The target is a 2OG-Fe(II) oxygenase from Rhodocyclales, and the binder is a nanobody, with both chains numbered sequentially as shown.

Target sequence: MTNSYPAIQFGHARVIDSFIPATLHKQLTQFFSEPIWFYGWKSNSKKEHIPNGHWNVFFAGHMQGEGEDNCEAELLEQEFFAPINALWQQLKAGPLAGHEPVRVYANAHTYGTDGYVHTDSEQRNYYSTVCYLHPEWKADWAGETVFFNAERSDVMQAVFPRPGRIVSFHGAVPHAARAPSRDCPALRICLVFKTRLPA

Starting nanobody: QVKLEESGGGLVQAGGSLRLSCAASGSIFGNYVMGWFRQAPGKEREFVADIKLFTGYTYYADSVKGRFTIYRDNYKNTVYLQMNSLKPEDTAVYYCNAVSFPDQEHYWGQGTQVTVSS

This is the structural model for those sequences.
Amino acid sequence: MTNSYPAIQFGHARVIDSFIPATLHKQLTQFFSEPIWFYGWKSNSKKEHIPNGHWNVFFAGHMQGEGEDNCEAELLEQEFFAPINALWQQLKAGPLAGHEPVRVYANAHTYGTDGYVHTDSEQRNYYSTVCYLHPEWKADWAGETVFFNAERSDVMQAVFPRPGRIVSFHGAVPHAARAPSRDCPALRICLVFKTRLPA
Amino acid sequence: QVKLEESGGGLVQAGGSLRLSCAASGSIFGNYVMGWFRQAPGKEREFVADIKLFTGYTYYADSVKGRFTIYRDNYKNTVYLQMNSLKPEDTAVYYCNAVSFPDQEHYWGQGTQVTVSS
Repeated sequence: MTNSYPAIQFGHARVIDSFIPATLHKQLTQFFSEPIWFYGWKSNSKKEHIPNGHWNVFFAGHMQGEGEDNCEAELLEQEFFAPINALWQQLKAGPLAGHEPVRVYANAHTYGTDGYVHTDSEQRNYYSTVCYLHPEWKADWAGETVFFNAERSDVMQAVFPRPGRIVSFHGAVPHAARAPSRDCPALRICLVFKTRLPA
Repeated sequence: QVKLEESGGGLVQAGGSLRLSCAASGSIFGNYVMGWFRQAPGKEREFVADIKLFTGYTYYADSVKGRFTIYRDNYKNTVYLQMNSLKPEDTAVYYCNAVSFPDQEHYWGQGTQVTVSS
């Protein structure tokens, strides 16, 4: 193992910058500029509790039964997703060594499309990795991913969505994607790898 | 709101074939997965097969691999389940299902009876 990255600690998010090679990073931003988005997705809530949706696209993974997952093979088989698979292979070789992917998807947010505070999994061996793939981001555009204490009563960590930044956290950590400000002219793009770390 | 309407069930001899259809109406999009579950009397509902509408990728329960084929009509919001080499063990009510990622909200049809006689 040549993995030099710190372990993902229970209770907070691991942040890695300068991971994605420049050529791949450009390929990913170009990929997400294509008309691939579906609107109406309401993250981790009942429809009556979120008045608006956001944009999403589902790349790989199985919705039923966590033990029936063949996500990695599915991702590899779909040539149109080649830049996403390339990023996964680099993550697997480094900061996500030992992880198996369960689902791979992307979200896009604009002004007014806040996510609610939630957890991704109650299972201890499940993780989420978020890759920010908008080409530019400025401080006044907001859009931080915020992580909360277990009681959801205070912000323990806020992560600026720097282009190319990789954020990994245990699925039980409460968090939310904050919407971009009204000044933001761009989509806030998150490529998400949901993973499992086998015992 | 998504509404699902199944058809194509019936009585068939062992070794025979049936094709189930599920027509979807309402706001169904490419981020949906559509498929089939079945429930035999006194048993839990079990997964049969599904298809991702965006990519066309299919997945099958082990008990039906090689005998059943799921596919979609690109011009209609309709998913088909071709069931070949039917066995008495395939007797069940078959339910069409649609689920959106990541809300994981399931929409179900009313079910269609499939009966395979020996």

Every structure and every effect on binding described here was computed, by a structure prediction model and its scoring of the interface, and none was measured.

## Trial 1: Asn97 and Gln104

Histidine in place of Asn97 and phenylalanine in place of Gln104, applied together to the starting design, were predicted to yield a binder equivalent to the reference. The starting design therefore stayed the reference. Both positions are in CDR3. His97 touched the target's Gln64 only lightly, as Asn97 had. Phe104 turned a light contact with Met63 and Arg103 into firmer packing, as its larger aromatic ring would allow. The contacts don't show why this brought no predicted gain.

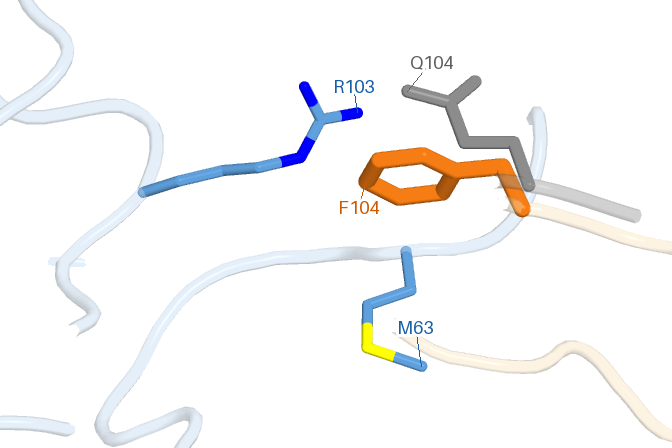
Phenylalanine (orange) in place of the binder's Gln104 (gray), near Met63 and Arg103 of the target (blue). Throughout, dashed lines are the polar contacts of just the one model drawn; the text follows the consensus of the predictions, so the two can differ.

## Trial 2: Tyr59, Phe101 and Gln104

With asparagine in place of Tyr59 (CDR2), isoleucine in place of Phe101 and leucine in place of Gln104 (both CDR3), the predicted verdict for binding was impairment, so the reference was kept. Tyr59 had rested on the target's His62, while Asn59 held nothing steadily. Phe101 had covered Phe58, Met63, Arg103 and Tyr105; Ile101 kept only Phe58. Leu104 did pack against Met63. A likely reason for the loss is that the smaller side chains at 59 and 101 covered less of the target, though the three mutations were not separated.

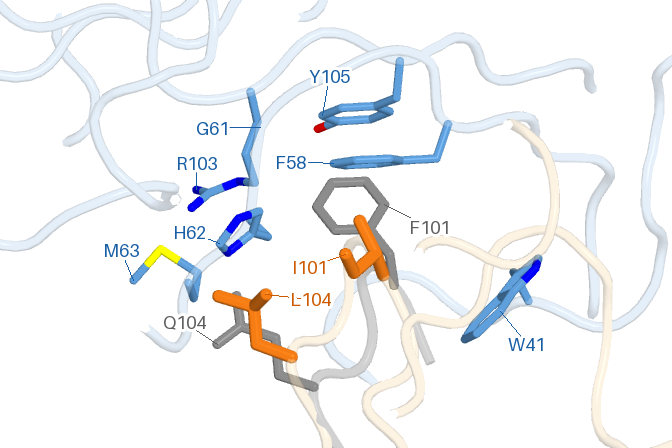
Isoleucine in place of Phe101 and leucine in place of Gln104, with target residues including Phe58, Met63, Arg103 and Tyr105.

## Trial 3: Val99, His106 and Tyr107

Versus the reference, the mutant with leucine in place of Val99, tyrosine in place of His106 and glutamate in place of Tyr107 was probably the weaker binder, by a large margin. It was not carried forward. All three residues are in CDR3. In the reference, Val99 packed on the target's Met63, His106 grazed Gln64 and Tyr107 had no lasting contact. The model could not place the mutant with confidence, so there are no new contacts to compare, and the old ones don't single out a culprit.

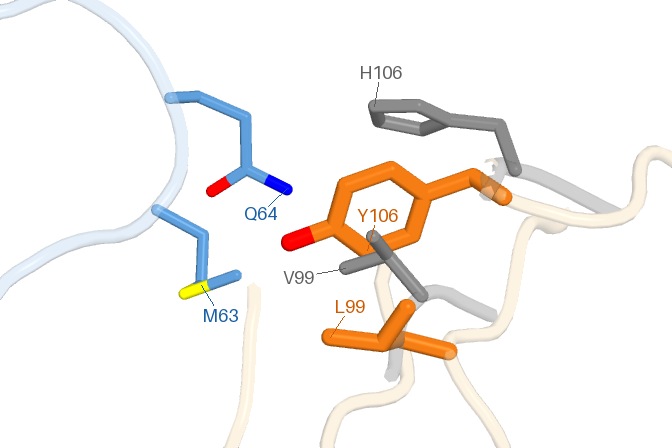
Leucine in place of Val99 and tyrosine in place of His106, laid onto the earlier design's pose near Met63 and Gln64 of the target.

## Trial 4: Phe29 and Lys52

Our model estimated that asparagine in place of Phe29 (CDR1) and glutamine in place of Lys52 (CDR2) boosted binding, and this mutant became the new reference. Asn29 packed on the target's Phe38, which Phe29 had only brushed. Lys52 had paired its charge with Glu74, packed on Phe58 and bonded to the backbone of Gly61. Gln52 instead formed hydrogen bonds to His62, Gln78 and the backbone of Phe58. The nanobody also shifted, and the side chain of Asn31 now bonded to the backbone of Asn56 and Phe58. The wider set of hydrogen bonds may account for the gain, but the two mutations' shares are unknown.

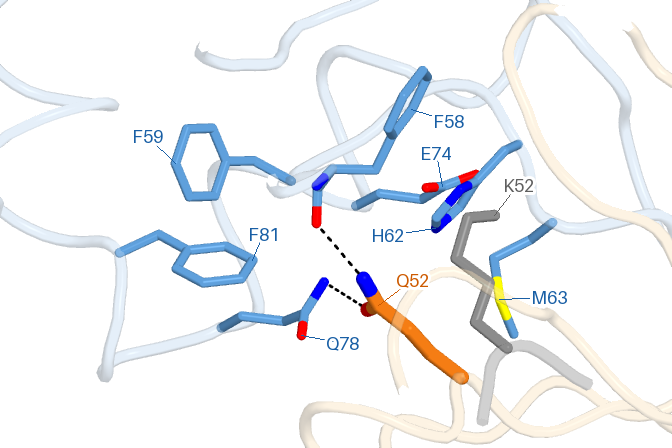
Glutamine in place of Lys52, with target residues including Phe58, His62, Glu74 and Gln78.

## Trial 5: Gly30 and Val33

Aspartate in place of Gly30 and threonine in place of Val33, applied to this binder, were predicted to yield a much looser binder of the target. The reference stood. Both residues are in CDR1: Gly30 lightly touched the target's Phe38, and Val33 packed on His62. No dependable pose emerged for the mutant. One possible reason is that a charge at 30 suits poorly beside the greasy ring of Phe38, but threonine at 33 could equally be to blame.

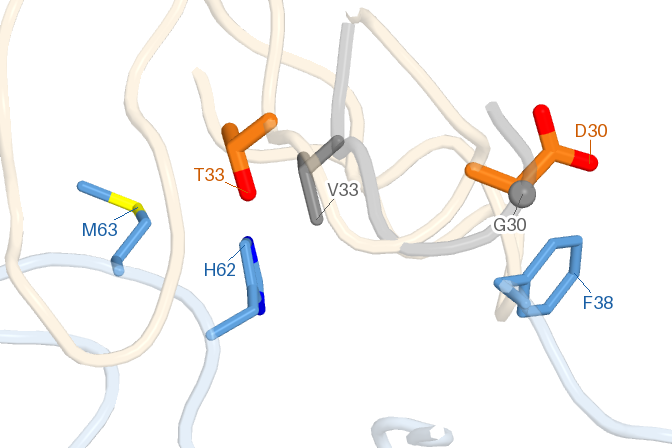
Threonine in place of Val33 and aspartate in place of Gly30, near Phe38, His62 and Met63 of the target.

## Trial 6: Pro102 and Glu105

Once valine in place of Pro102 and tyrosine in place of Glu105 were introduced in CDR3, the predicted verdict for binding was impairment, and the reference was retained. Val102 kept Pro102's packing on the target's Phe58, added Trp41, and formed a hydrogen bond from its own backbone to Arg103. Residue 105 had no steady contact before or after. Elsewhere, Gln52 lost its hydrogen bond to His62 and its packing there. That lost contact may have outweighed the local gains.

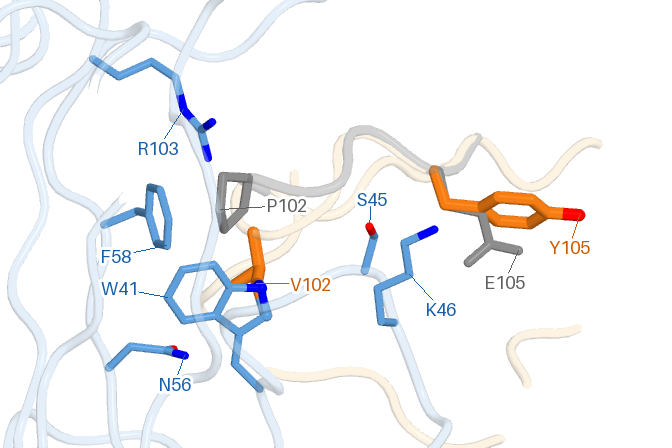
Valine in place of Pro102 and tyrosine in place of Glu105, with target residues including Trp41, Phe58 and Arg103.

## Trial 7: Gly30 and Asn31

Versus the reference, the mutant with serine in place of Gly30 and histidine in place of Asn31 was probably the weaker binder, and by a wide margin, so it was dropped. Asn31, in CDR1, had packed on the target's Phe38 and hydrogen-bonded to Asn56 and to the backbone of Asn56 and Phe58. The prediction gave no trustworthy placement for the mutant. Histidine lacks asparagine's compact amide, which may be what this polar network needs, though serine at 30 was changed at the same time.

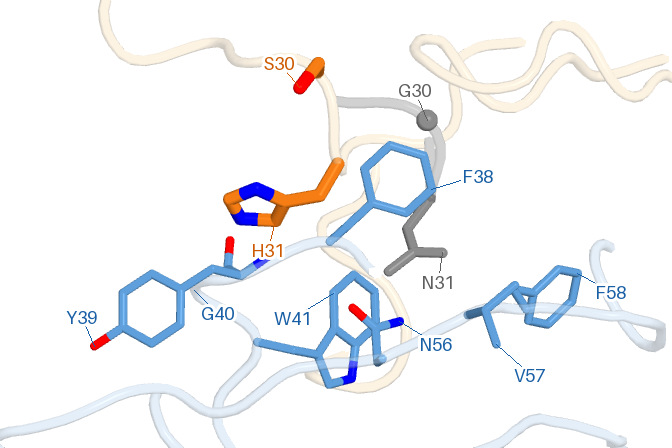
Histidine in place of Asn31 and serine in place of Gly30, with target residues including Phe38, Asn56 and Phe58.

## Trial 8: Asn29 and Phe101

Our model estimated that glutamine in place of Asn29 and leucine in place of Phe101 diminished binding, and the reference did not change. Gln29 in CDR1 only skimmed the target's Phe38, where Asn29 had packed. Leu101 in CDR3 still lay on Phe58 and His62, as Phe101 had. Away from the mutations, Asn31 lost its hydrogen bonds to the backbone of Asn56 and Phe58, and Gln52 lost its bond to His62. New contacts by Tyr59, Asn97 and Pro102 apparently did not make up for those lost polar contacts.

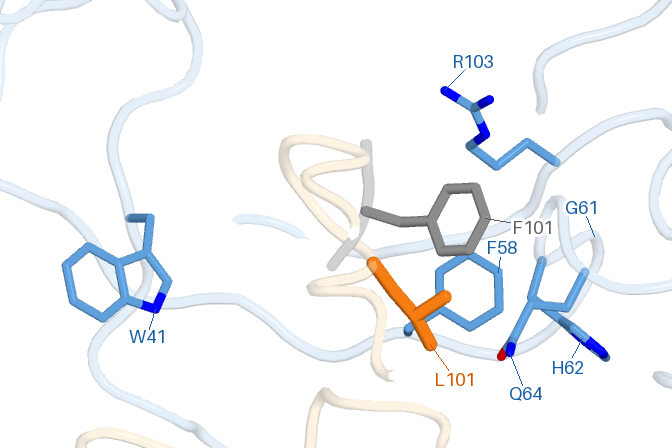
Leucine in place of Phe101, with target residues including Phe58, His62 and Arg103.

## Trial 9: Gln52 and Gln104

Lysine in place of Gln52 and glutamate in place of Gln104, applied to this binder, were predicted to yield a binder equivalent to the reference, which stayed in place. Lys52 regained the salt bridge with the target's Glu74 and packed on Phe58, Ala60 and Glu74, while Gln52's hydrogen bonds to His62 and Gln78 disappeared. Glu104 formed a salt bridge with Arg103. The pose moved, and Phe54 lost its packing on Ile36 and Phe80. The new charge pairs probably just offset what was given up.

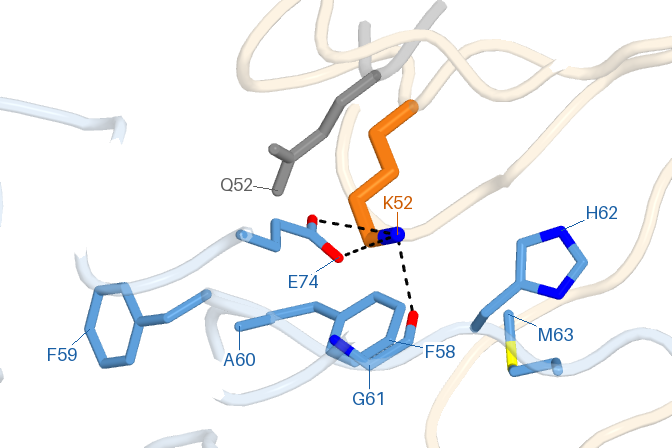
Lysine in place of Gln52, with target residues including Phe58, Gly61, His62 and Glu74.

## Trial 10: Asn31, Thr55 and Pro102

With aspartate in place of Asn31, isoleucine in place of Thr55 and isoleucine in place of Pro102, the predicted verdict for binding was severe impairment. The reference was unchanged. Asn31 had its hydrogen bonds around the target's Asn56 and Phe58, Thr55 in CDR2 bonded to Gln78 and packed on Phe81, and Pro102 packed on Phe58. The mutant had no reliable pose. Isoleucine cannot replace threonine's side-chain hydrogen bond, which may have contributed, but the three mutations cannot be told apart.

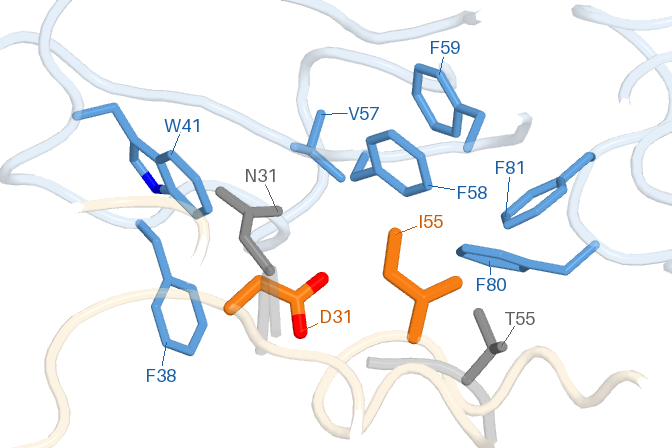
Aspartate in place of Asn31 and isoleucine in place of Thr55, with target residues including Phe38, Phe58 and Phe81.

## Trial 11: Tyr57 and Pro102

Versus the reference, the mutant with arginine in place of both Tyr57 and Pro102 was probably the weaker binder, by a large margin, and was set aside. Tyr57, in CDR2, had packed on the target's Glu74, Glu77 and Gln78 and hydrogen-bonded to Glu77. Pro102 had packed on Phe58. The model found no convincing pose. A positive charge near two glutamates might have been expected to help, so simple charge matching does not explain this result.

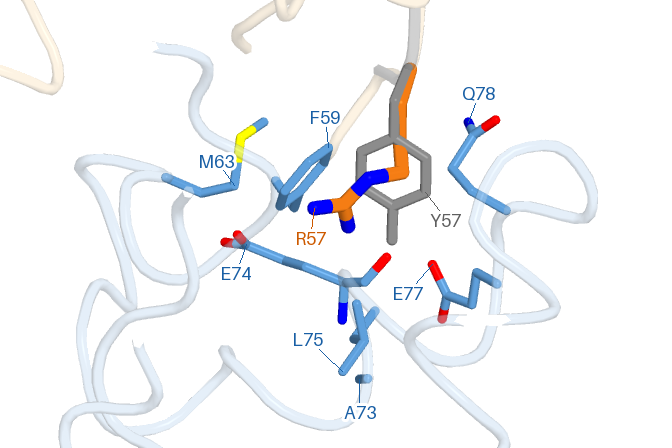
Arginine in place of Tyr57, with target residues including Glu74, Glu77 and Gln78.

## Trial 12: Val33, Phe54 and Tyr59

Our model estimated that isoleucine in place of Val33, leucine in place of Phe54 and phenylalanine in place of Tyr59 greatly diminished binding. The reference carried on. Val33 had packed on the target's His62, Phe54 on a greasy patch of Ile36, Phe38, Val57, Phe80 and Phe81, and Tyr59 had hydrogen-bonded to Glu66. The mutant's placement was too uncertain to read. Phenylalanine has no hydroxyl, so it cannot keep the bond to Glu66; that may be part of the cause.

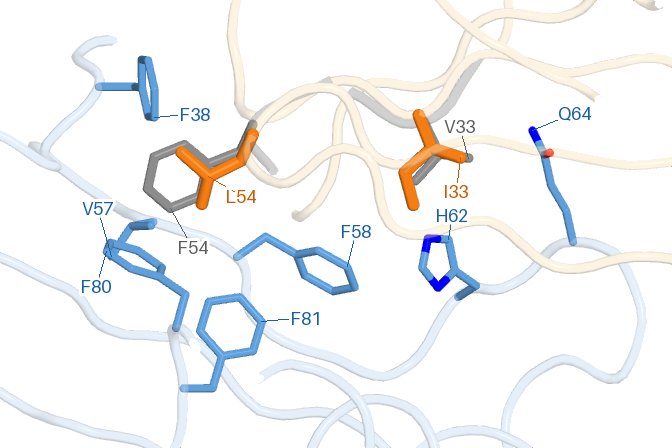
Leucine in place of Phe54 and isoleucine in place of Val33, with target residues including Phe38, Val57, His62 and Phe81.

## Trial 13: Phe54 and Phe101

Leucine in place of Phe54 and tyrosine in place of Phe101, applied to this binder, were predicted to yield a tighter binder of the target, which became the new reference. Leu54 gave up Ile36 but kept Phe38, Val57, Phe80 and Phe81. Tyr101 still packed on Phe58 and His62, and added a hydrogen bond to the backbone of Met63. Tyrosine's hydroxyl, absent from phenylalanine, makes that bond possible and may have helped. The pair was not split, so Leu54's share is open.

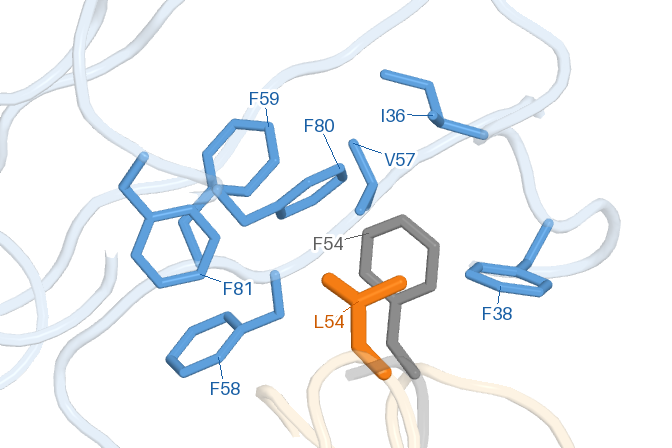
Leucine in place of Phe54, with target residues including Ile36, Phe38, Phe80 and Phe81.

## Trial 14: Gly56, Ser100 and Tyr101

Once aspartate in place of Gly56 (CDR2), threonine in place of Ser100 and tryptophan in place of Tyr101 (both CDR3) were introduced, the predicted verdict for binding was improvement. This mutant became the reference. Trp101 lost the bond to Met63's backbone but spread over the target's Phe58, Gly61, His62, Arg103 and Tyr105. Thr100 packed on Phe58, and its backbone hydrogen-bonded to His62; Ser100 had held nothing steadily. Asp56, like Gly56, made no steady contact. Tryptophan's larger aromatic surface is a plausible source of the gain, though not an isolated one.

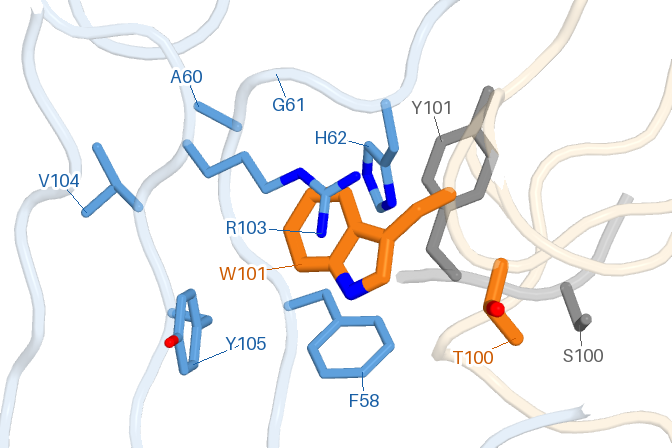
Tryptophan in place of Tyr101 and threonine in place of Ser100, with target residues including Phe58, His62, Arg103 and Tyr105.

## Trial 15: Gly30, Thr55 and Tyr59

Versus the reference, the mutant with arginine in place of Gly30, proline in place of Thr55 and leucine in place of Tyr59 was probably the weaker binder by far, and the reference held. Thr55 had hydrogen-bonded to the target's Gln78, and Tyr59 to Glu66. No pose could be trusted for the mutant. The side chains of proline and leucine cannot form those hydrogen bonds, a likely handicap, but Arg30 may also have contributed.

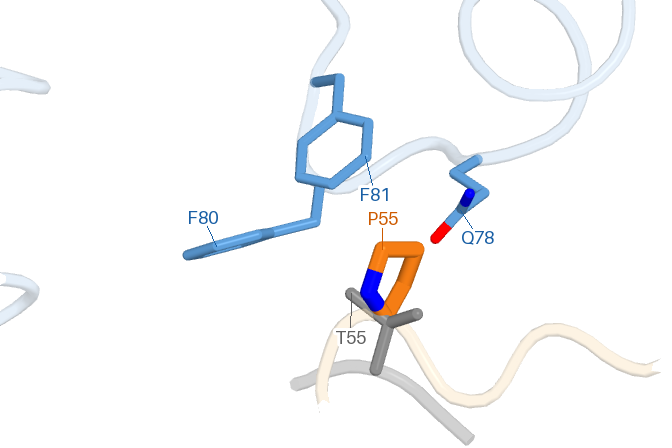
Proline in place of Thr55, laid onto the earlier design's pose near Gln78, Phe80 and Phe81 of the target.

## Trial 16: Asn29 and Trp101

Our model estimated that arginine in place of Asn29 and tyrosine in place of Trp101 greatly diminished binding, so the reference was not replaced. Asn29 had packed on the target's Phe38, and Trp101 had its broad contact from Phe58 to Tyr105. The mutant had no settled pose. Tyrosine is smaller than tryptophan, but it had served at 101 in an earlier reference, so its return alone may not explain so large a drop. Arg29 is also a suspect.

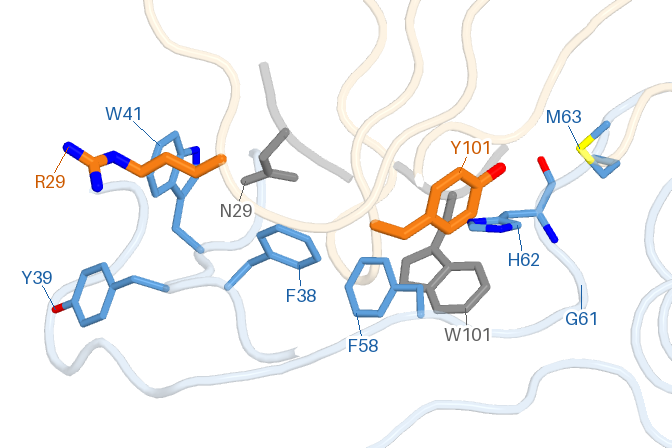
Tyrosine in place of Trp101 and arginine in place of Asn29, laid onto the earlier design's pose, with target residues including Phe38, Phe58 and His62.

## The overall best

The best design overall was the mutant from Trial 14, predicted to bind far better than the starting nanobody. It carries Asn29, Gln52, Leu54, Asp56, Thr100 and Trp101.

Final nanobody: QVKLEESGGGLVQAGGSLRLSCAASGSINGNYVMGWFRQAPGKEREFVADIQLLTDYTYYADSVKGRFTIYRDNYKNTVYLQMNSLKPEDTAVYYCNAVTWPDQEHYWGQGTQVTVSS

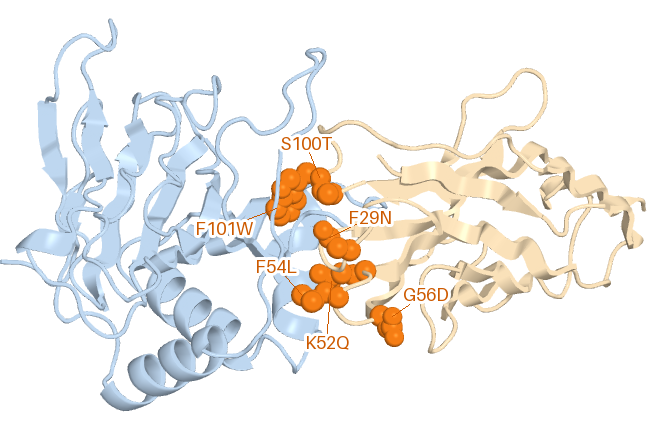
The whole final complex, with the target in pale blue, the binder in pale orange and the side chains that differ from the start as orange spheres.

## What this target wants from a binder

The predictions favor a large aromatic side chain at 101, over the target's Phe58 and His62. Tyrosine and tryptophan appeared in improved designs, while isoleucine and leucine appeared in weaker ones, always alongside other mutations.

CDR1 seems to call for a neutral, compact polar residue at 31, to reach Asn56 and the backbone of Phe58. Asparagine at 29 and valine at 33 also look worth keeping. So does glycine at 30, since all three mutants that replaced it fell far behind.

In CDR2, the safer choices are side chains that can hydrogen-bond: threonine at 55 for Gln78, and tyrosine at 57 and 59 for Glu77 and Glu66. Position 54 needs a greasy side chain for the patch around Phe38 and Phe81; leucine worked in one combination and failed in another. Position 52 is more forgiving, as glutamine and lysine each found good partners.

Position 104 tolerated phenylalanine and glutamate without a predicted gain. Proline at 102 is best left alone, because valine, isoleucine and arginine all came with losses. None of these cautions was tested one mutation at a time, so they are leads rather than rules.